# A helical minibinder against a Spirochaetales sigma factor, side chain by side chain

The surface covered on this RNA polymerase sigma factor from Spirochaetales was mostly helical, with aromatic and aliphatic patches set among charged side chains. The binder had 79 residues. All structures and binding effects here were computed, not measured, and may be mistaken.

Target: MNYSDTATEDAILLAVQHVLAGDKEAFRKIVETYKDSLYRYCLTRIGNEERAKDLVQEIFIRAYRSLPTFKLGRQFGPWIFTIASNVLRSSWRRTTREQAMTSHLFYPEDPEQENPENNMLQRETQREVVRALRNLPHELYEVLYLYYFEGLSVSEIAKTLELEEENIKSRLFRGRKKLRKILQPETPKKGIIG

Starting binder: DDDDDDDDEELALLRRLSSNASSDEERKMFRRFLNYRRYMKKWERRKSKGPGSSLGRHWKDMTDRIVNGDADDDRRRRR

Modelled complex:
């Protein structure tokens, strides 16, 4: 995601204006710019490739229909991630029940790793990270993902989620604390560390 | 070129990590997230470019449905 790229933002805002003027083909630019970021966001949380593809489609359909409500003084990336968060929140509740019934969750694996020994250790570390992220309440997941994976500042996340910055700081703190416990629960201490 | 953009994004995230980390354990945790992000991006590139890849085709088909208006009818009316 290239939120800080002024040329990318200008190209997106121009595409928005073209779509609103009836040039539906201009929406292809919006899809090309955000499809991979939205797919990562959904797939990391949901853990099912086909479901993640469906969610990304739903996000873009809603974005297309809601495009007339987008205010040109705002950043488009945060706006579409607002839609993404709402779609993902609803689907996460349903997917959690379904995943309890299914045997396979997506874990990104690359069988062509250069070092087989490091490959095995790296796979287990990646699975731990994914499990930890999936165990978070959605309100903590979305803030941590936007902050660490998409690189948004606290201020940008606050605008995206329409929350106060102090709320975002609180969610980041709670999310970090919860992740720390999940990733390192057995350090020989009082059980307070992260 | 995509790799160059990835390097710039990782540098920005590392700067954020450096400015917000309060302990070695916090830096270690953020490093795990960065590694997972890097791994996901590699996986996406392989799935989009490999023989028999369907991910790129999926995005194209999805976009065609939205632009041509077919997805609206499917989702709202007849489905």
């Amino acid at each position: 995601m290239n939120y800080s790229d002024t040329a990318t933002e200008d190209a997106i805002l121009l595409a928005v204006q073209h779509v609103l003027a009836g040039d539906k083909e201009a929406f292809r630019k919006i899809v090309e710019t955000y499809k991979d970021s939205l797919y990562r966001y959904c797939l990391t949380r949901i853990g099912n490739e086909e479901r993640a593809k469906d969610l990304v489609q739903e996000i873009f359909i809603r974005a297309y229909r809601s495009l007339p409500t987008f205010k040109l003084g705002r950043q488009f990336g945060p706006w579409i991630f607002t839609i993404a968060s709402n779609v993902l929140r609803s689907s996460w509740r349903r997917t959690t029940r379904e995943q309890a019934m299914t045997s396979h969750l997506f874990y990104p694996e690359d069988p062509e790793q250069e070092n087989p020994e490091n490959n095995m250790l790296q796979r287990e570390t990646q699975r731990e990270v994914v499990r930890a992220l999936r165990n978070l309440p959605h309100e903590l997941y979305e803030v941590l993902y936007l902050y660490y994976f998409e690189g948004l500042s606290v201020s940008e996340i606050a605008k995206t989620l329409e929350l106060e910055e102090e709320n975002i700081k609180s969610r980041l703190f709670r999310g970090r604390k919860k992740l720390r416990k999940i990733l390192q629960p057995e350090t020989p201490k009082k059980g307070i560390i992260g | 070129d995509d790799d160059d953009d990835d390097d710039d994004e990782e540098l920005a995230l590392l700067r954020r990590l450096s400015s917000n980390a309060s302990s070695d354990e916090e830096r270690k945790m953020f490093r795990r997230f960065l590694n997972y992000r890097r791994y996901m991006k590699k996986w996406e590139r392989r799935k989009s470019k490999g023989p028999g890849s369907s991910l790129g085709r999926h995005w194209k088909d999805m976009t065609d449905r939205i632009v041509n208006g077919d997805a609206d009818d499917d989702r709202r009316r007849r489905r």

Binder helices 1 and 2 met the target around Y147, Y148 and F149, with helix 2 continuing toward the target's R40 and P108. Helices 3 and 4 lay near the target's F60 and I61. Each variant was built on, and compared with, the best design so far, called the reference. Replaced residues always belong to the binder.

## D72->H

D72, in helix 4, formed a salt bridge with the target's R65. With histidine there, predicted affinity stayed about level. H72 only grazed R65, suggesting that the bridge contributed little. The starting design remained the reference.

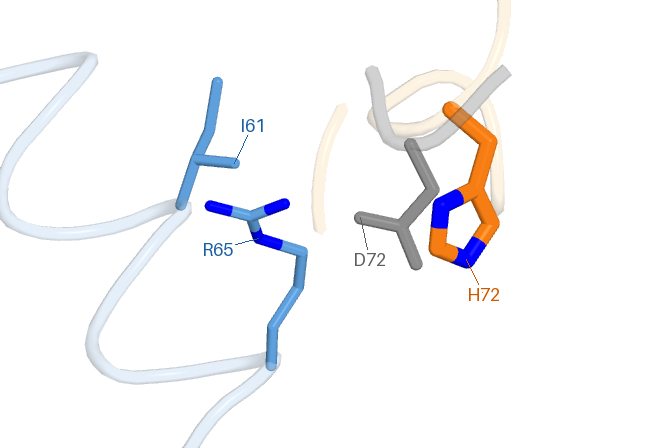
D72->H near the target's I61 and R65, with the old side chain gray, the new one orange and target residues blue. Dashes in these pictures mark polar contacts in a single prediction; a bond that most other predictions lack is treated as absent in the text.

## R16->L and N20->L

In helix 1, R16 lay against the target's Y147 and G151 and hydrogen-bonded to the G151 backbone, while N20 hydrogen-bonded to Y147. The double leucine variant was predicted to bind more weakly and was dropped. L16 now met the target's Y148, and L20 its R176 and R180. Leucine side chains cannot hydrogen-bond, which may explain the loss, though neither replacement was tested alone.

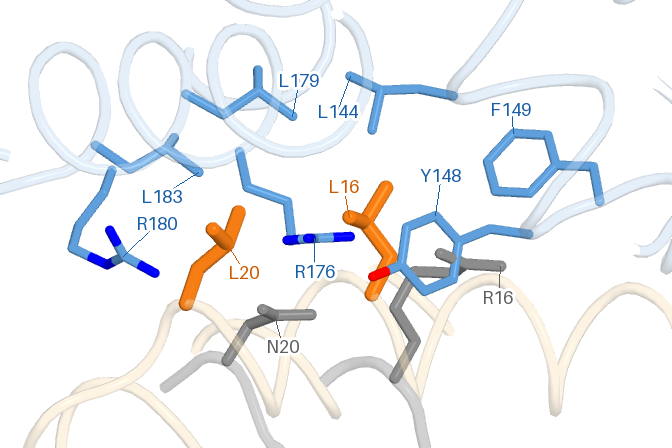
R16->L and N20->L, with the old binder overlaid on the new pose, near target residues including Y148, R176 and R180.

## F30->V

F30, in helix 2, rested on the target's Y148 and R176. Valine was predicted to boost binding, and this variant became the reference. V30 touched only Y148, but the binder's E26 gained a hydrogen bond to Y148 and packing against R176, and its M29 also reached Y148. Removing the bulky ring probably let these neighbors settle closer, outweighing the loss of the hydrogen bond from binder N20 to target Y147.

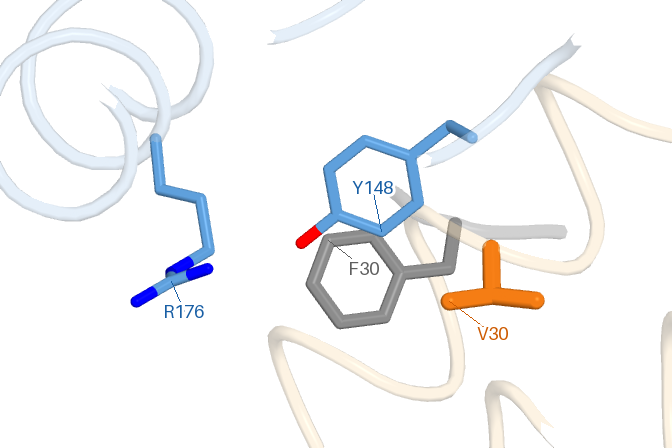
F30->V beside the target's Y148 and R176.

## L17->I and T63->M

L17 in helix 1 contacted the target's Y147 and Y148, and T63 in helix 3 its R28 and V31. The calculation disfavored this pair, so it was discarded. I17 retained only Y148, while M63 added the target's E32 to the threonine's partners. Isoleucine's branching near the backbone may have suited the tyrosines poorly, but the methionine could also have been responsible.

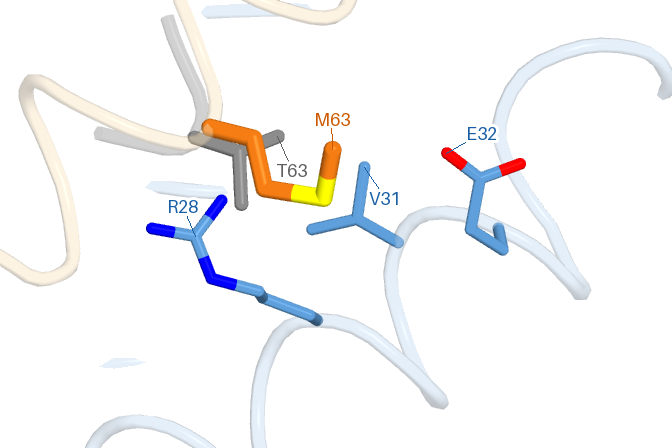
T63->M with the target's R28, V31 and E32.

## F33->M and D72->P

F33, in helix 2, sat among the target's V129, L133, Y148, F149 and L179, whereas D72 by now only brushed its R65. The modelled interaction hardly changed, and the reference stood. M33 kept all those partners except V129, and P72 leaned on the target's I61. The hydrophobic pocket seemed to accept a flexible chain in place of a ring, unless the two effects cancelled.

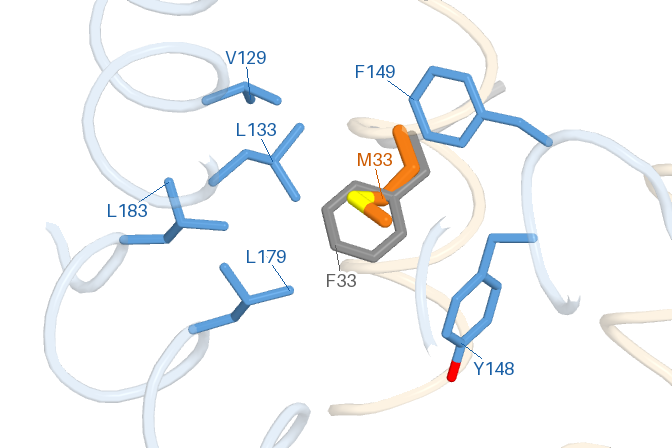
F33->M among the target's V129, L133, Y148, F149, L179 and L183.

## E26->D

E26, in helix 2, hydrogen-bonded to the target's Y148 and both packed and paired its charge with R176. Predicted affinity fell with aspartate, so glutamate stayed. D26 gave up those contacts for a salt bridge to the target's R180, which the binder's E25 lost. Since the charge was unchanged, reach was the likely problem: aspartate is shorter by a methylene group.

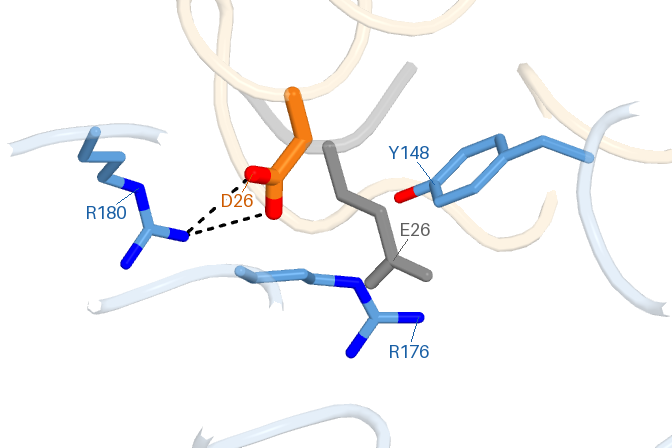
E26->D near the target's Y148, R176 and R180.

## E9->L and L55->M

E9 in helix 1 skimmed the target's M1 and N2, and L55 in helix 3 lay on its Y39 and K53. The variant was predicted to bind about as tightly as the reference and was not kept. M55 preserved the leucine's contacts, and L9 found the target's F149. The binder's L13 took over Y147 and Y148 from L17, so helix 1 apparently traded one set of contacts for another.

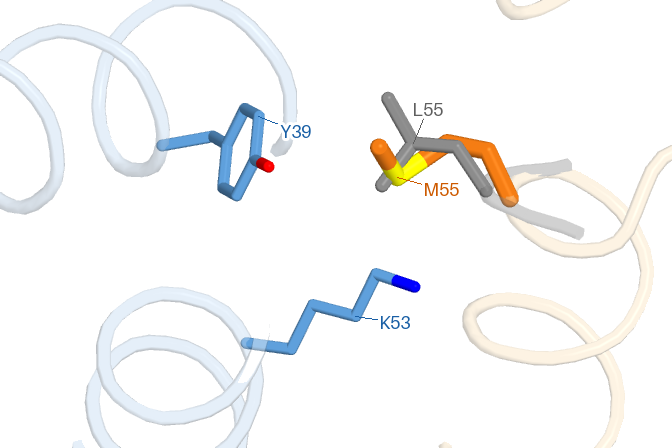
L55->M against the target's Y39 and K53.

## A71->V

A71, in helix 4, had no persistent target partner in the reference. The calculation was indifferent to valine, and alanine stayed. V71 found no partner either, so its extra hydrophobic surface presumably went unused.

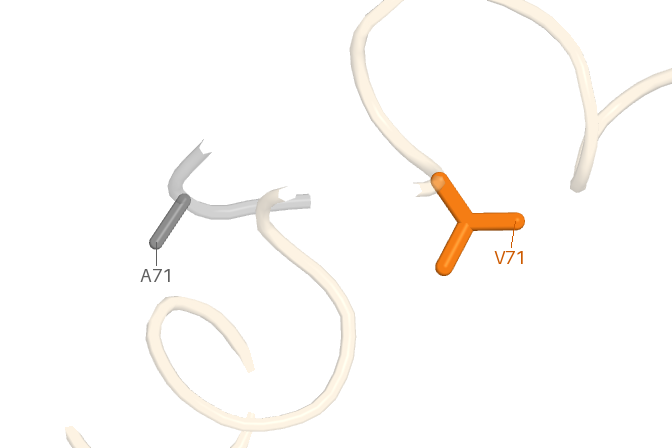
A71->V, with the old binder overlaid on the new pose and no target residue near enough to show.

## R32->K and E44->V

Both positions were in helix 2. R32 formed a salt bridge with the target's E128 and touched V129. E44 bridged to the target's R40 but also sat near the like-charged D36. The modelled interaction got stronger, making this the new reference.

K32 kept the E128 bridge and rested on T125 instead of V129. V44 packed against the target's D36, Y39 and R40. Relieving repulsion from D36 while adding nonpolar contact may have been worth more than the R40 bridge, although the replacements' separate contributions were unknown.

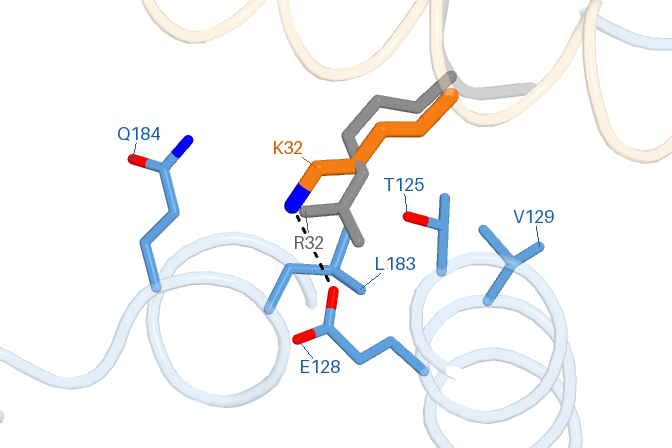
R32->K near target residues including T125, E128 and V129.

## R78->L

R78, near the binder's C-terminus, made no lasting target contact. Leucine left predicted affinity essentially unchanged and was not adopted. L78 also stayed clear of the target, probably too distant for its chemistry to matter.

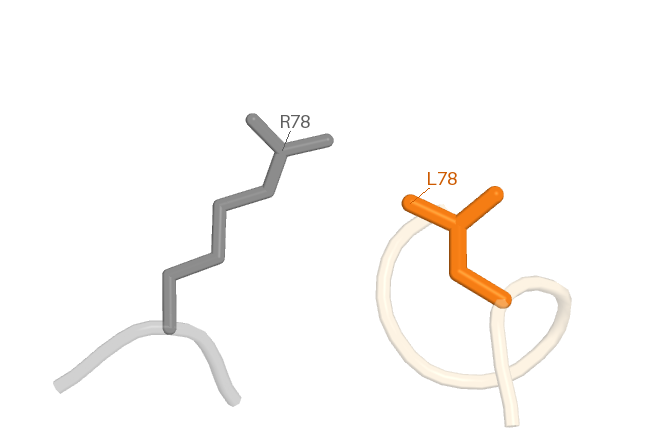
R78->L, with the old binder overlaid on the new pose and no target residue within drawing range.

## I66->L

I66, in helix 3, nestled among the target's F27, F60, I61 and Y64. The calculation rated leucine about equally, so isoleucine remained. L66 met the same residues, suggesting that this largely aromatic patch accepted either branching pattern.

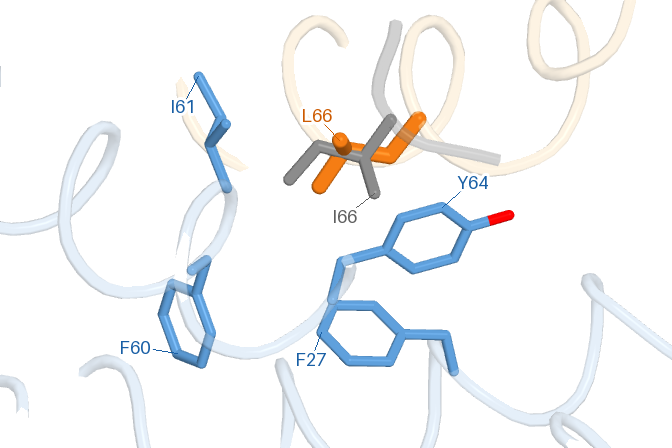
I66->L among the target's F27, F60, I61 and Y64.

## D74->L

D74, in helix 4, had no regular contact with the target. Predicted binding was similar with leucine, and the reference was retained. L74 did reach the target's Q57 and I61, but this peripheral packing apparently added little.

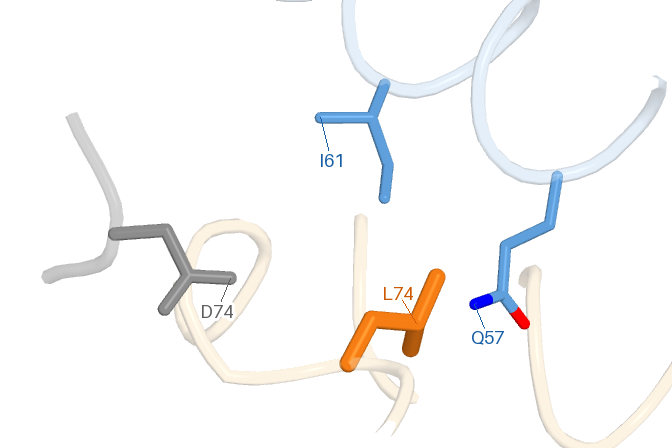
D74->L, with the old binder overlaid on the new pose, beside the target's Q57 and I61.

## K28->I

K28 belonged to helix 2 but did not consistently touch the target. Isoleucine made no real difference to the modelled interaction and was set aside. I28 just brushed the target's Q184, probably too lightly to bury much surface.

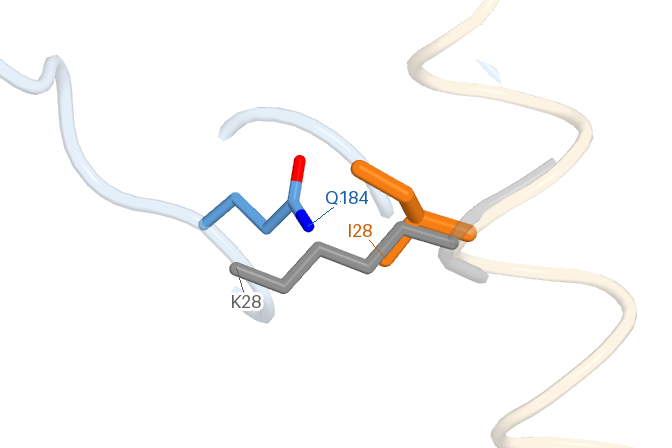
K28->I near the target's Q184.

## I66->L and R75->E

I66 occupied the patch formed by the target's F27, F60, I61 and Y64, while R75 in helix 4 had no stable partner. Predicted affinity held roughly steady, and neither replacement was carried forward. L66 again kept the patch, and E75 formed a salt bridge with the target's R65. As with position 72, pairing with R65 seemed worth little, perhaps because water competed for it.

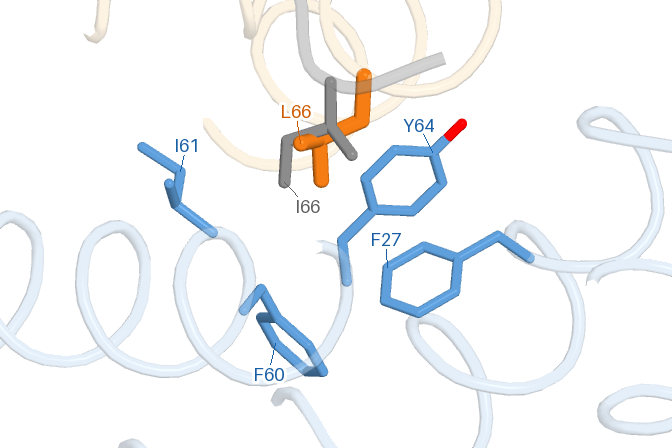
I66->L with the target's F27, F60, I61 and Y64.

## H58->F and D74->L

H58, in helix 3, lay on the target's K53 and hydrogen-bonded to its backbone, and D74 had no fixed partner. This variant was neither favored nor disfavored by the calculation, leaving the reference in place. F58 lost the hydrogen bond but packed on both K53 and the target's Q57, possibly an even exchange. L74 made no lasting contact here, so its earlier packing looked unreliable.

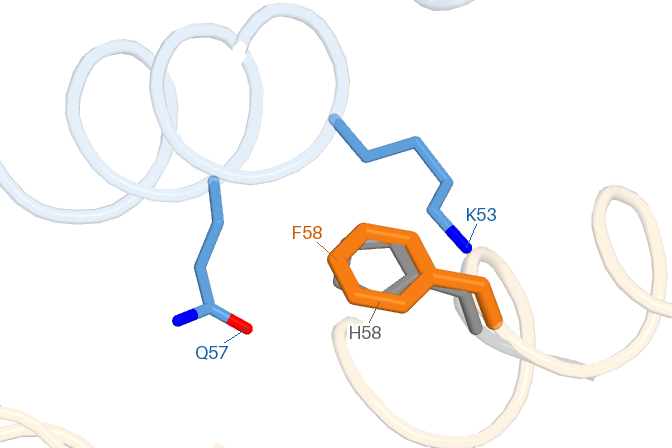
H58->F beside the target's K53 and Q57.

## The resulting design

The best design carried F30->V, R32->K and E44->V, all in helix 2. It was predicted to bind far more tightly than the starting design, and its interface was modelled with confidence.

Final binder: DDDDDDDDEELALLRRLSSNASSDEERKMVRKFLNYRRYMKKWVRRKSKGPGSSLGRHWKDMTDRIVNGDADDDRRRRR

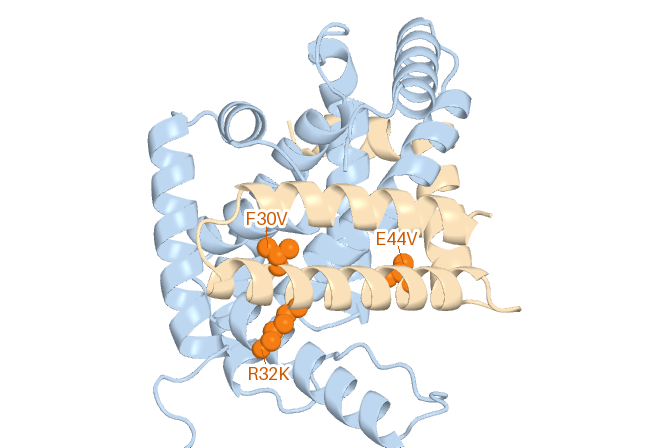
The final complex, with the target pale blue, the binder pale orange and side chains that differ from the start as orange spheres.

## What the predictions favored on this target

Helix 2 carried much of the interface. Around the target's Y148 and R176, the predictions favored valine over phenylalanine at binder position 30, and a glutamate at 26 long enough to reach both. Position 33 suited a large hydrophobic side chain. Lysine at 32, facing the target's E128, and valine at 44, beside its D36, were favored as a pair. The binder's Y36, M40 and W43 also packed extensively but were never varied.

Helix 3 supplied a second hydrophobic face through W59, M62 and position 66, where isoleucine and leucine served equally. Replacements in helix 4 brought no clear predicted gain, even with new packing or a salt bridge.

The predictions argued against shortening the binder's E26, replacing its R16 and N20 together with leucines, and combining L17->I with T63->M. More tentatively, they favored keeping bulk away from position 30 and negative charge away from the target's D36.